# Minibinder design against a Bacillota universal stress protein

The target is a universal stress protein from Bacillota.

Target sequence: MYNKILLATDGSEHSIRAASHAISLAQVDNGMIDIVYVVDGETSKSDVLHSVDKYEVKKEREEMLQPIKMKIESAGIASELHLLHGEPGPTIVEFANENHYDLVVVGSRGLNKLQTLVIGSVSHKVMKRVDCPVLVIK

Starting minibinder: DDDFTFEFSLGGPFRAVIVPVPPGRGDDDDDDDDDDNRYRIVVIFDDDPDISDEERRRLLRRLKRLIERAQRIARRLEAAQ

The predicted pose of the binder on its target:
């Protein structure tokens, strides 16, 4: 059953819709949904160089994700938000496996088959390394 | 891209894809993937924003059964090898 769901988000409208799907799955099993947003290394360095207030940047990213968190909490589902740093694919794999999630949900807005390169070369390695099933919302 | 990929559906916009970890035929798969006979499960939901919330919830309840079926198939494939 899906008691512990990891929602990987980029804050887009597709990610918000993906949250609705995760909520429906979690409600059947009284599960939980954690939210992960990965800030890649280049963006993290840029943020530091352009801002001395890391809490202000973190606060802005948390506010961007607030609609998703509120949607989950309004459904009565336990949820934690995780802002991680690194390459999105490997970071998500490591986090999902270390915390033993039952399902990883990703929202996707790629161009075509080639732009699901996010699901392609990088995501292909993610799928091979994540121990649980992956749900892709198109 | 083709050999052991299984696709099936319980109806609606879901597609379950069982993706094999390639056997050790390529040079690039030599060390990190000791589980050569392992399968991974990817479910693709082709979401339609125009459907009602009730219809979407019904589809997602069926999704659980689709994933469970795909997992059983993957385990049988792993055991057969």
């Amino acid at each position: 059953m899906y008691n512990k769901i990891l929602l990987a988000t980029d804050g887009s409208e597709h990610s918000i819709r993906a949250a609705s799907h995760a909520i429906s799955l979690a409600q059947v099993d009284n599960g939980m949904i954690d939210i992960v947003y990965v800030v890649d290394g280049e963006t993290s360095k840029s943020d530091v160089l352009h801002s001395v207030d890391k809490y202000e940047v973190k606060k802005e990213r948390e506010e961007m994700l607030q609609p998703i968190k509120m949607k989950i909490e309004s459904a009565g589902i336990a949820s934690e938000l995780h802002l991680l740093h690194g390459e999105p694919g490997p970071t998500i794999v490591e986090f999902a496996n270390e915390n033993h999630y039952d399902l990883v949900v990703v929202g996707s807005r790629g161009l075509n088959k080639l732009q699901t390169l996010v699901i392609g070369s990088v995501s292909h390695k993610v799928m091979k390394r994540v121990d649980c099933p992956v749900l892709v919302i198109k | 891209d083709d050999d052991f990929t299984f696709e099936f559906s319980l109806g609606g916009p879901f597609r379950a894809v069982i993706v094999p970890v390639p056997p050790g035929r390529g040079d690039d798969d030599d060390d990190d993937d000791d589980d050569d006979n392992r399968y991974r499960i990817v479910v693709i939901f082709d979401d339609d924003p125009d459907i009602s919330d009730e219809e979407r919830r019904r589809l997602l309840r069926r999704l659980k059964r689709l994933i469970e079926r795909a997992q059983r198939i993957a385990r049988r494939l792993e055991a057969a090898q």

All structures and binding outcomes here are computed predictions, and none comes from an assay.

1. D33→Y is predicted to be harmless, leaving affinity about the same. Position 33 lies in a binder loop, and neither the aspartate nor the tyrosine makes lasting contact with the target, which probably explains why swapping a charge for a ring matters so little. The starting sequence remains the working design.

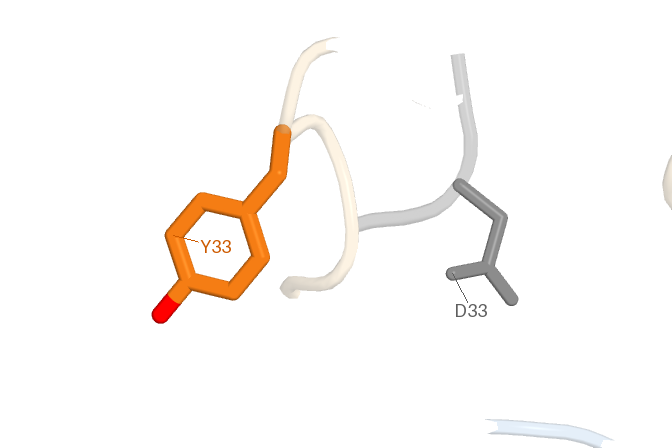
D33→Y, with the old binder laid onto the new pose and the old side chain in gray and the new in orange; target residues, blue in the close-ups, are too distant to be drawn here. Only one of the repeated predictions is pictured each time, with dashes for its possible hydrogen bonds; a bond that most other predictions lack is treated as absent in the text.

2. With R40→K/L63→H, predicted affinity falls sharply. In the working design, R40 on the binder's third strand rests against target K128, and L63 on its first helix packs against target L25 and L135. The variant has no reliable modelled pose. A polar histidine probably suits that leucine patch poorly, but the effects of the two replacements cannot be separated. Neither is kept.

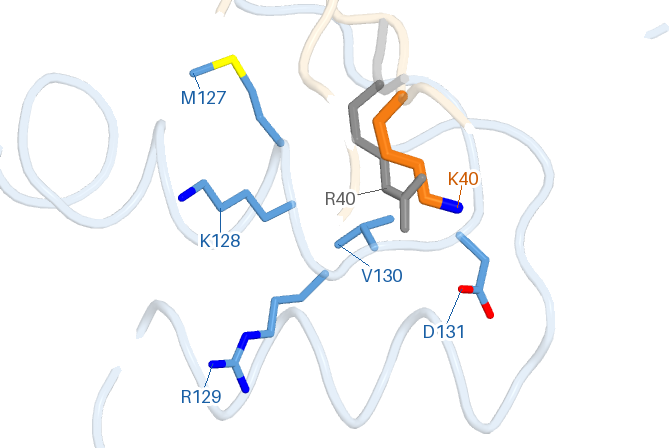
R40→K, shown with target residues M127 to D131.

3. R56→F is expected to enhance affinity greatly. The arginine, on the binder's first helix, lies against target H21, while the phenylalanine covers both H21 and S24. A flat, rigid ring plausibly fits this face of the target helix better than a flexible, charged chain. This variant becomes the working design.

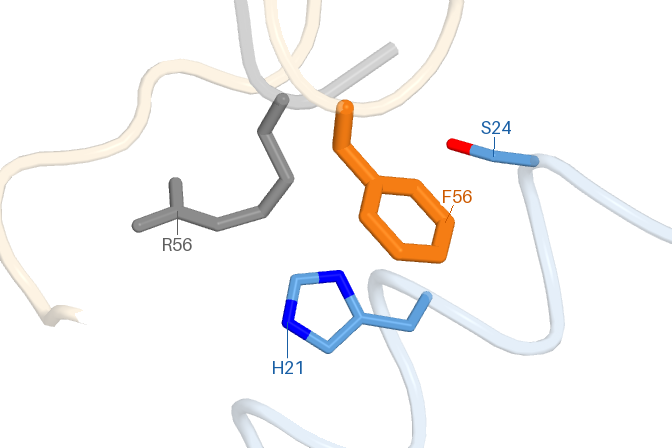
R56→F, shown with target H21 and S24.

4. Predicted affinity falls steeply with F56→L/L63→A. Binder L56 still reaches target H21 but not S24, and A63 gives up the leucine's contact with target L135. New contacts from binder P49 to target R17 and from binder L60 to H21 evidently do not compensate. Both replacements remove nonpolar bulk from the helix, so either or both may be responsible. The working design keeps F56 and L63.

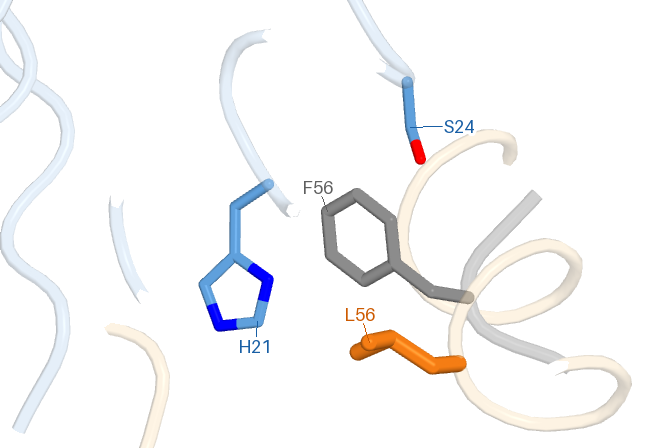
F56→L, shown with target H21 and S24.

5. L60→M is predicted to be very harmful. The leucine, midway between positions 56 and 63 on the binder helix, sits on target S24 and L25. Methionine instead meets Y2, L25 and L135, and the binder shifts on the target. Binder F56, R57 and R61 gain contacts, but V19 and P22 leave target K128, and R40 leaves target D131. The longer, more flexible side chain may seat the helix differently at a cost to the rest of the interface. L60 stays.

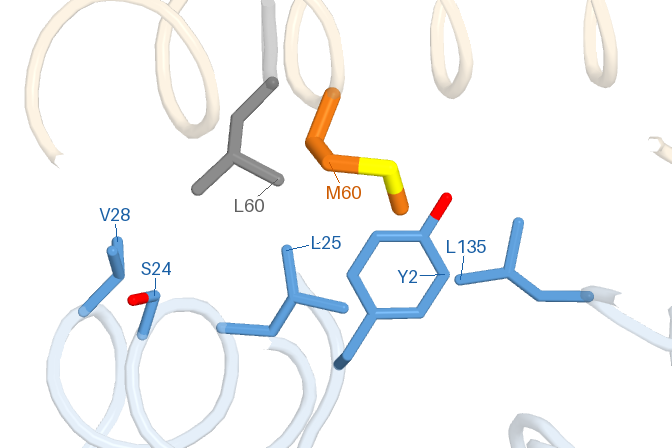
L60→M, shown with target Y2, S24, L25, V28 and L135.

6. R15→E/I41→F is expected to reduce affinity severely. R15, on the binder's second strand, lies near the like charge of target K138, so glutamate looks attractive on paper. I41, on the third strand, packs against target P133 and forms a backbone hydrogen bond with V134. No dependable pose emerges for the variant. The bulky ring might disrupt the strand pairing, although the charge reversal could also contribute. Both replacements are dropped.

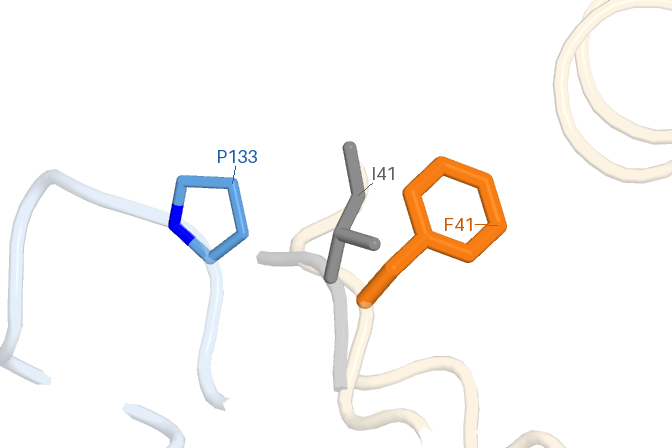
I41→F, shown with target P133.

7. With P20→D/I67→L, predicted affinity rises. P20, on the binder's second strand, only grazes target K128, and the aspartate has no persistent target contact. On the helix, L67 lies against target Y2 and P133, just as the isoleucine does. Elsewhere, binder D3 gains a salt bridge to K128 while P22 loses contact with it. The gain might come from that bridge or from a better fit of leucine in the helix, and neither replacement can take the credit alone. Both enter the working design.

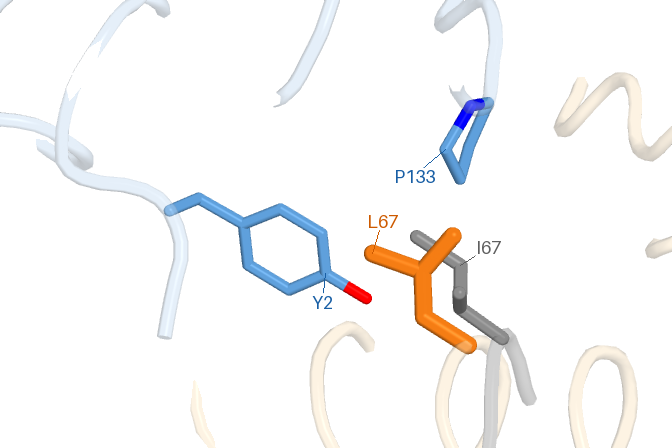
I67→L, shown with target Y2 and P133.

8. F45→L is predicted to be strongly harmful. F45, on the binder's third strand, packs against target H21 and I137 while its backbone hydrogen-bonds to V136 and K138. It thus ties the strand pairing to the target helix. With leucine, the binder cannot be placed with confidence, which suggests that the smaller side chain fills this junction less well. F45 is retained.

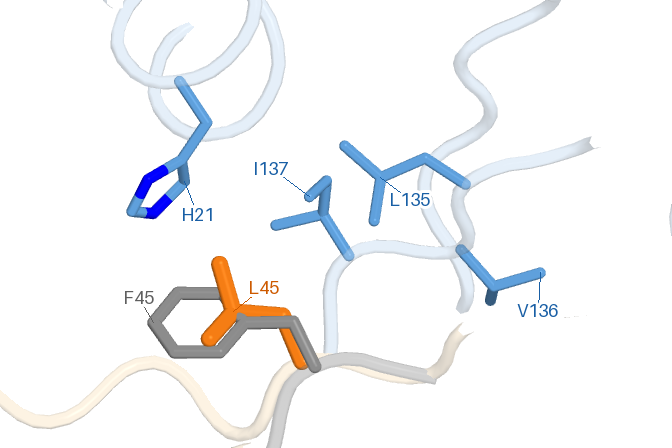
F45→L, shown with target H21, L135, V136 and I137.

9. Predicted affinity falls a long way with L63→N. The binder's leucine packs against target L25 and L135, and the asparagine variant yields no trustworthy pose. A polar amide is probably a poor partner for these hydrocarbon side chains. This single replacement shows that position 63 matters in its own right, consistent with the histidine and alanine variants. The working design is unchanged.

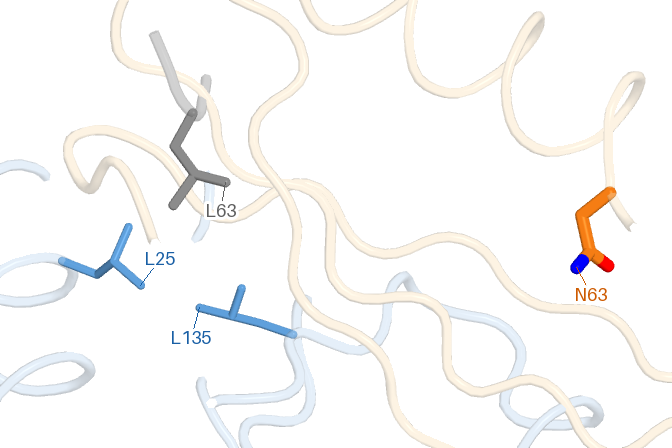
L63→N, with the variant laid onto the earlier design's pose and target L25 and L135 drawn.

10. R40→S/F45→L is expected to reduce affinity greatly. In the working design, binder R40 packs against target K128 and D131, hydrogen-bonds to the backbone of K128 and V130, and forms a salt bridge with D131. Serine lacks both the reach and the charge for this role. The variant's pose is uncertain, but so is that of F45→L alone, so the serine's own cost is unknown. Neither replacement is adopted.

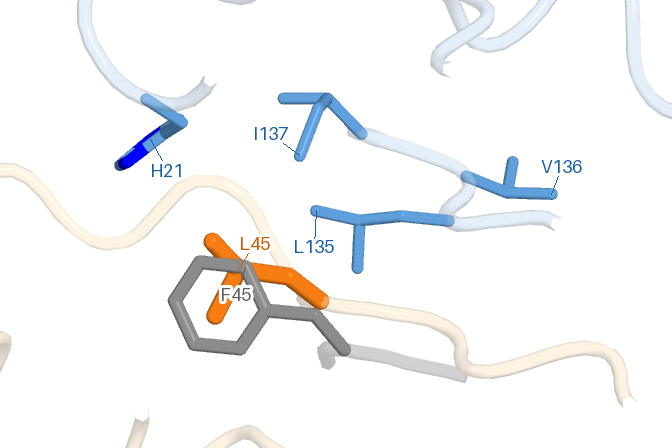
F45→L in the R40→S/F45→L variant, shown with target H21, L135, V136 and I137.

11. For P23→K/F45→L, the fall in predicted affinity is again large. P23 sits in a binder loop with no regular target contact, and the variant has no well-defined pose. Losing the F45 ring is enough to explain the result, and the lysine offers no apparent rescue. The variant is set aside.

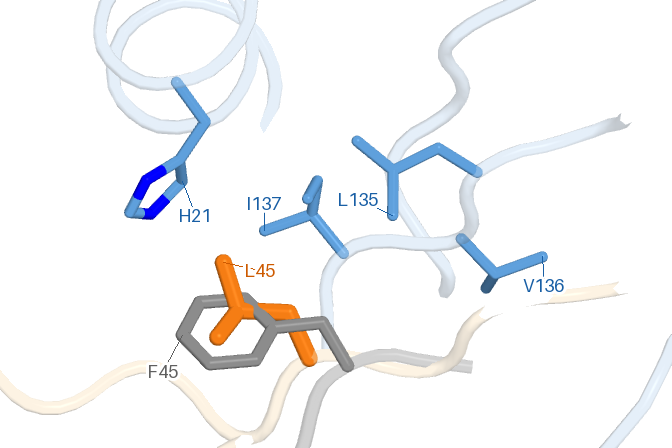
F45→L in the P23→K/F45→L variant, shown with target H21, L135, V136 and I137.

12. F45→L/L60→M is predicted to be harmful, though less so than either replacement was alone. Here binder L45 keeps the phenylalanine's packing partners and backbone hydrogen bonds, while position 60 moves from target S24, L25 and V28 to H21, S24 and L25. Binder P49, F56 and K64 pick up contacts. However, binder R40 stops packing on target K128, D47 loses its hydrogen bond to target H21, and K64 loses its salt bridge to target D29. The contacts do not explain why the pair is milder. The working design keeps F45 and L60.

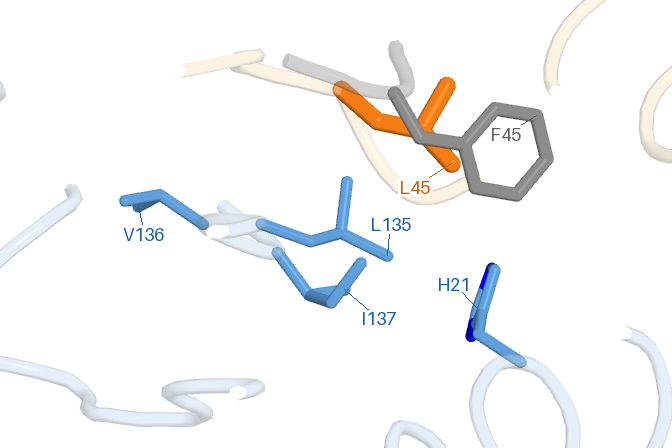
F45→L in the F45→L/L60→M variant, shown with target H21, L135, V136 and I137.

13. With I44→K, predicted affinity falls. The isoleucine, on the binder's third strand, lies along target K138, whereas the lysine only brushes V136 and K138. Binder V19 and R40 also lose contacts with target K128. The replacement likely trades useful nonpolar packing for an unfavorable meeting of positive charges. I44 stays.

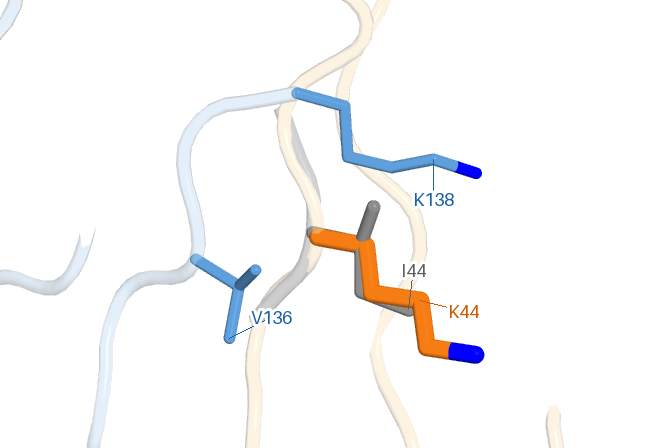
I44→K, shown with target V136 and K138.

14. F45→I is expected to reduce affinity sharply. No credible pose is found once isoleucine replaces the binder ring that lies against target H21 and I137. Isoleucine is hydrophobic and generally suits strands, so this result, together with the leucine variants, points to a need for the ring's size or flat shape. The replacement is not carried forward.

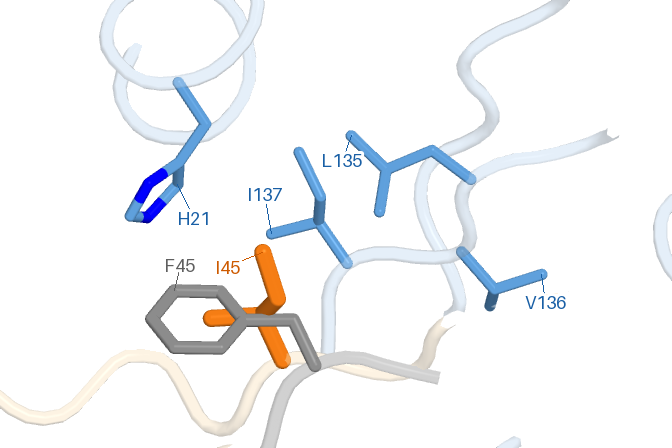
F45→I, shown with target H21, L135, V136 and I137.

15. R40→D/I51→V is predicted to be highly harmful. Aspartate puts a negative charge where binder R40 pairs with target D131, and it cannot donate the arginine's side-chain hydrogen bonds. I51, in a binder loop, makes only glancing contact with target R17. The variant's placement is unresolved. The charge reversal is the likelier cause, although it is not tested alone, and both replacements are discarded.

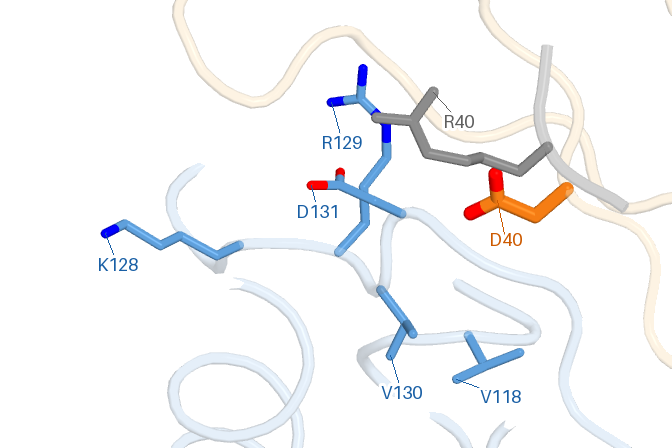
R40→D, shown with target V118 and K128 to D131.

16. Predicted affinity falls heavily with I41→A. The alanine preserves the binder strand's backbone hydrogen bond to target V134 but no longer packs against P133. Binder L67 also loses P133, while V42 gains contact with target M127. Backbone pairing alone therefore seems insufficient, and I41 may help hold strand and helix together around the proline. The working design keeps I41.

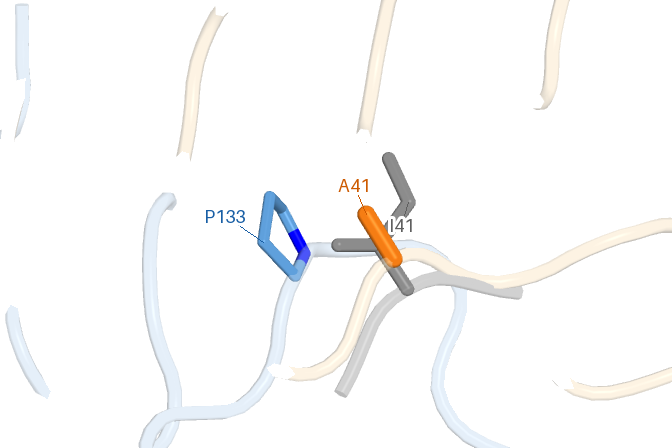
I41→A, shown with target P133.

The best design overall is variant 7, which carries P20→D/R56→F/I67→L. Its predicted affinity is far higher than that of the starting design, and its interface is modelled with confidence.

Final sequence: DDDFTFEFSLGGPFRAVIVDVPPGRGDDDDDDDDDDNRYRIVVIFDDDPDISDEEFRRLLRRLKRLLERAQRIARRLEAAQ

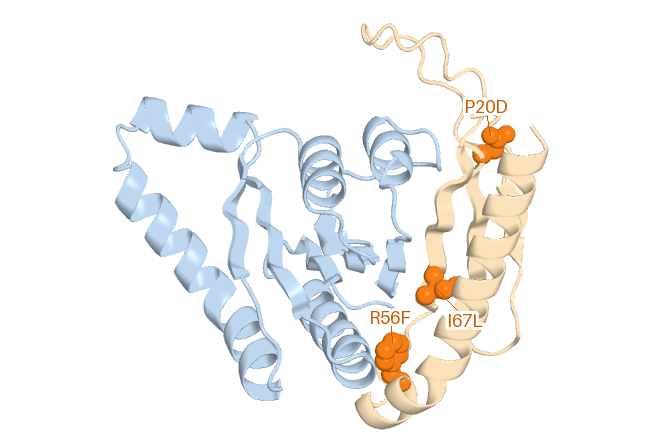
The whole final complex, with the target in pale blue, the binder in pale orange and the side chains that differ from the start as orange spheres.

The predictions favor a binder strand that pairs through its backbone with target V134, V136 and K138, at binder positions 41, 43, 45 and 47, and backs that pairing with nonpolar side chains. These are isoleucine at 41 against P133, valine at 43 against L135, isoleucine at 44 along K138, and phenylalanine at 45 against H21 and I137. On the binder helix, they favor phenylalanine at 56 over target H21 and S24, leucine at 60 on S24, L25 and V28, and leucine at 63 on L25 and L135. Leucine or isoleucine at 67 covers Y2 and P133.

Salt bridges surround this core in the final model, joining binder R38 and R40 to target D131, binder D47 to R17, binder K64 to D29, and binder D1 and D3 to K125 and K128. Arginine at 40 looks worth keeping, although it is only ever replaced alongside another residue. The predictions argue against alanine at 41, lysine at 44, an aliphatic side chain at 45, methionine at 60 and a polar residue at 63.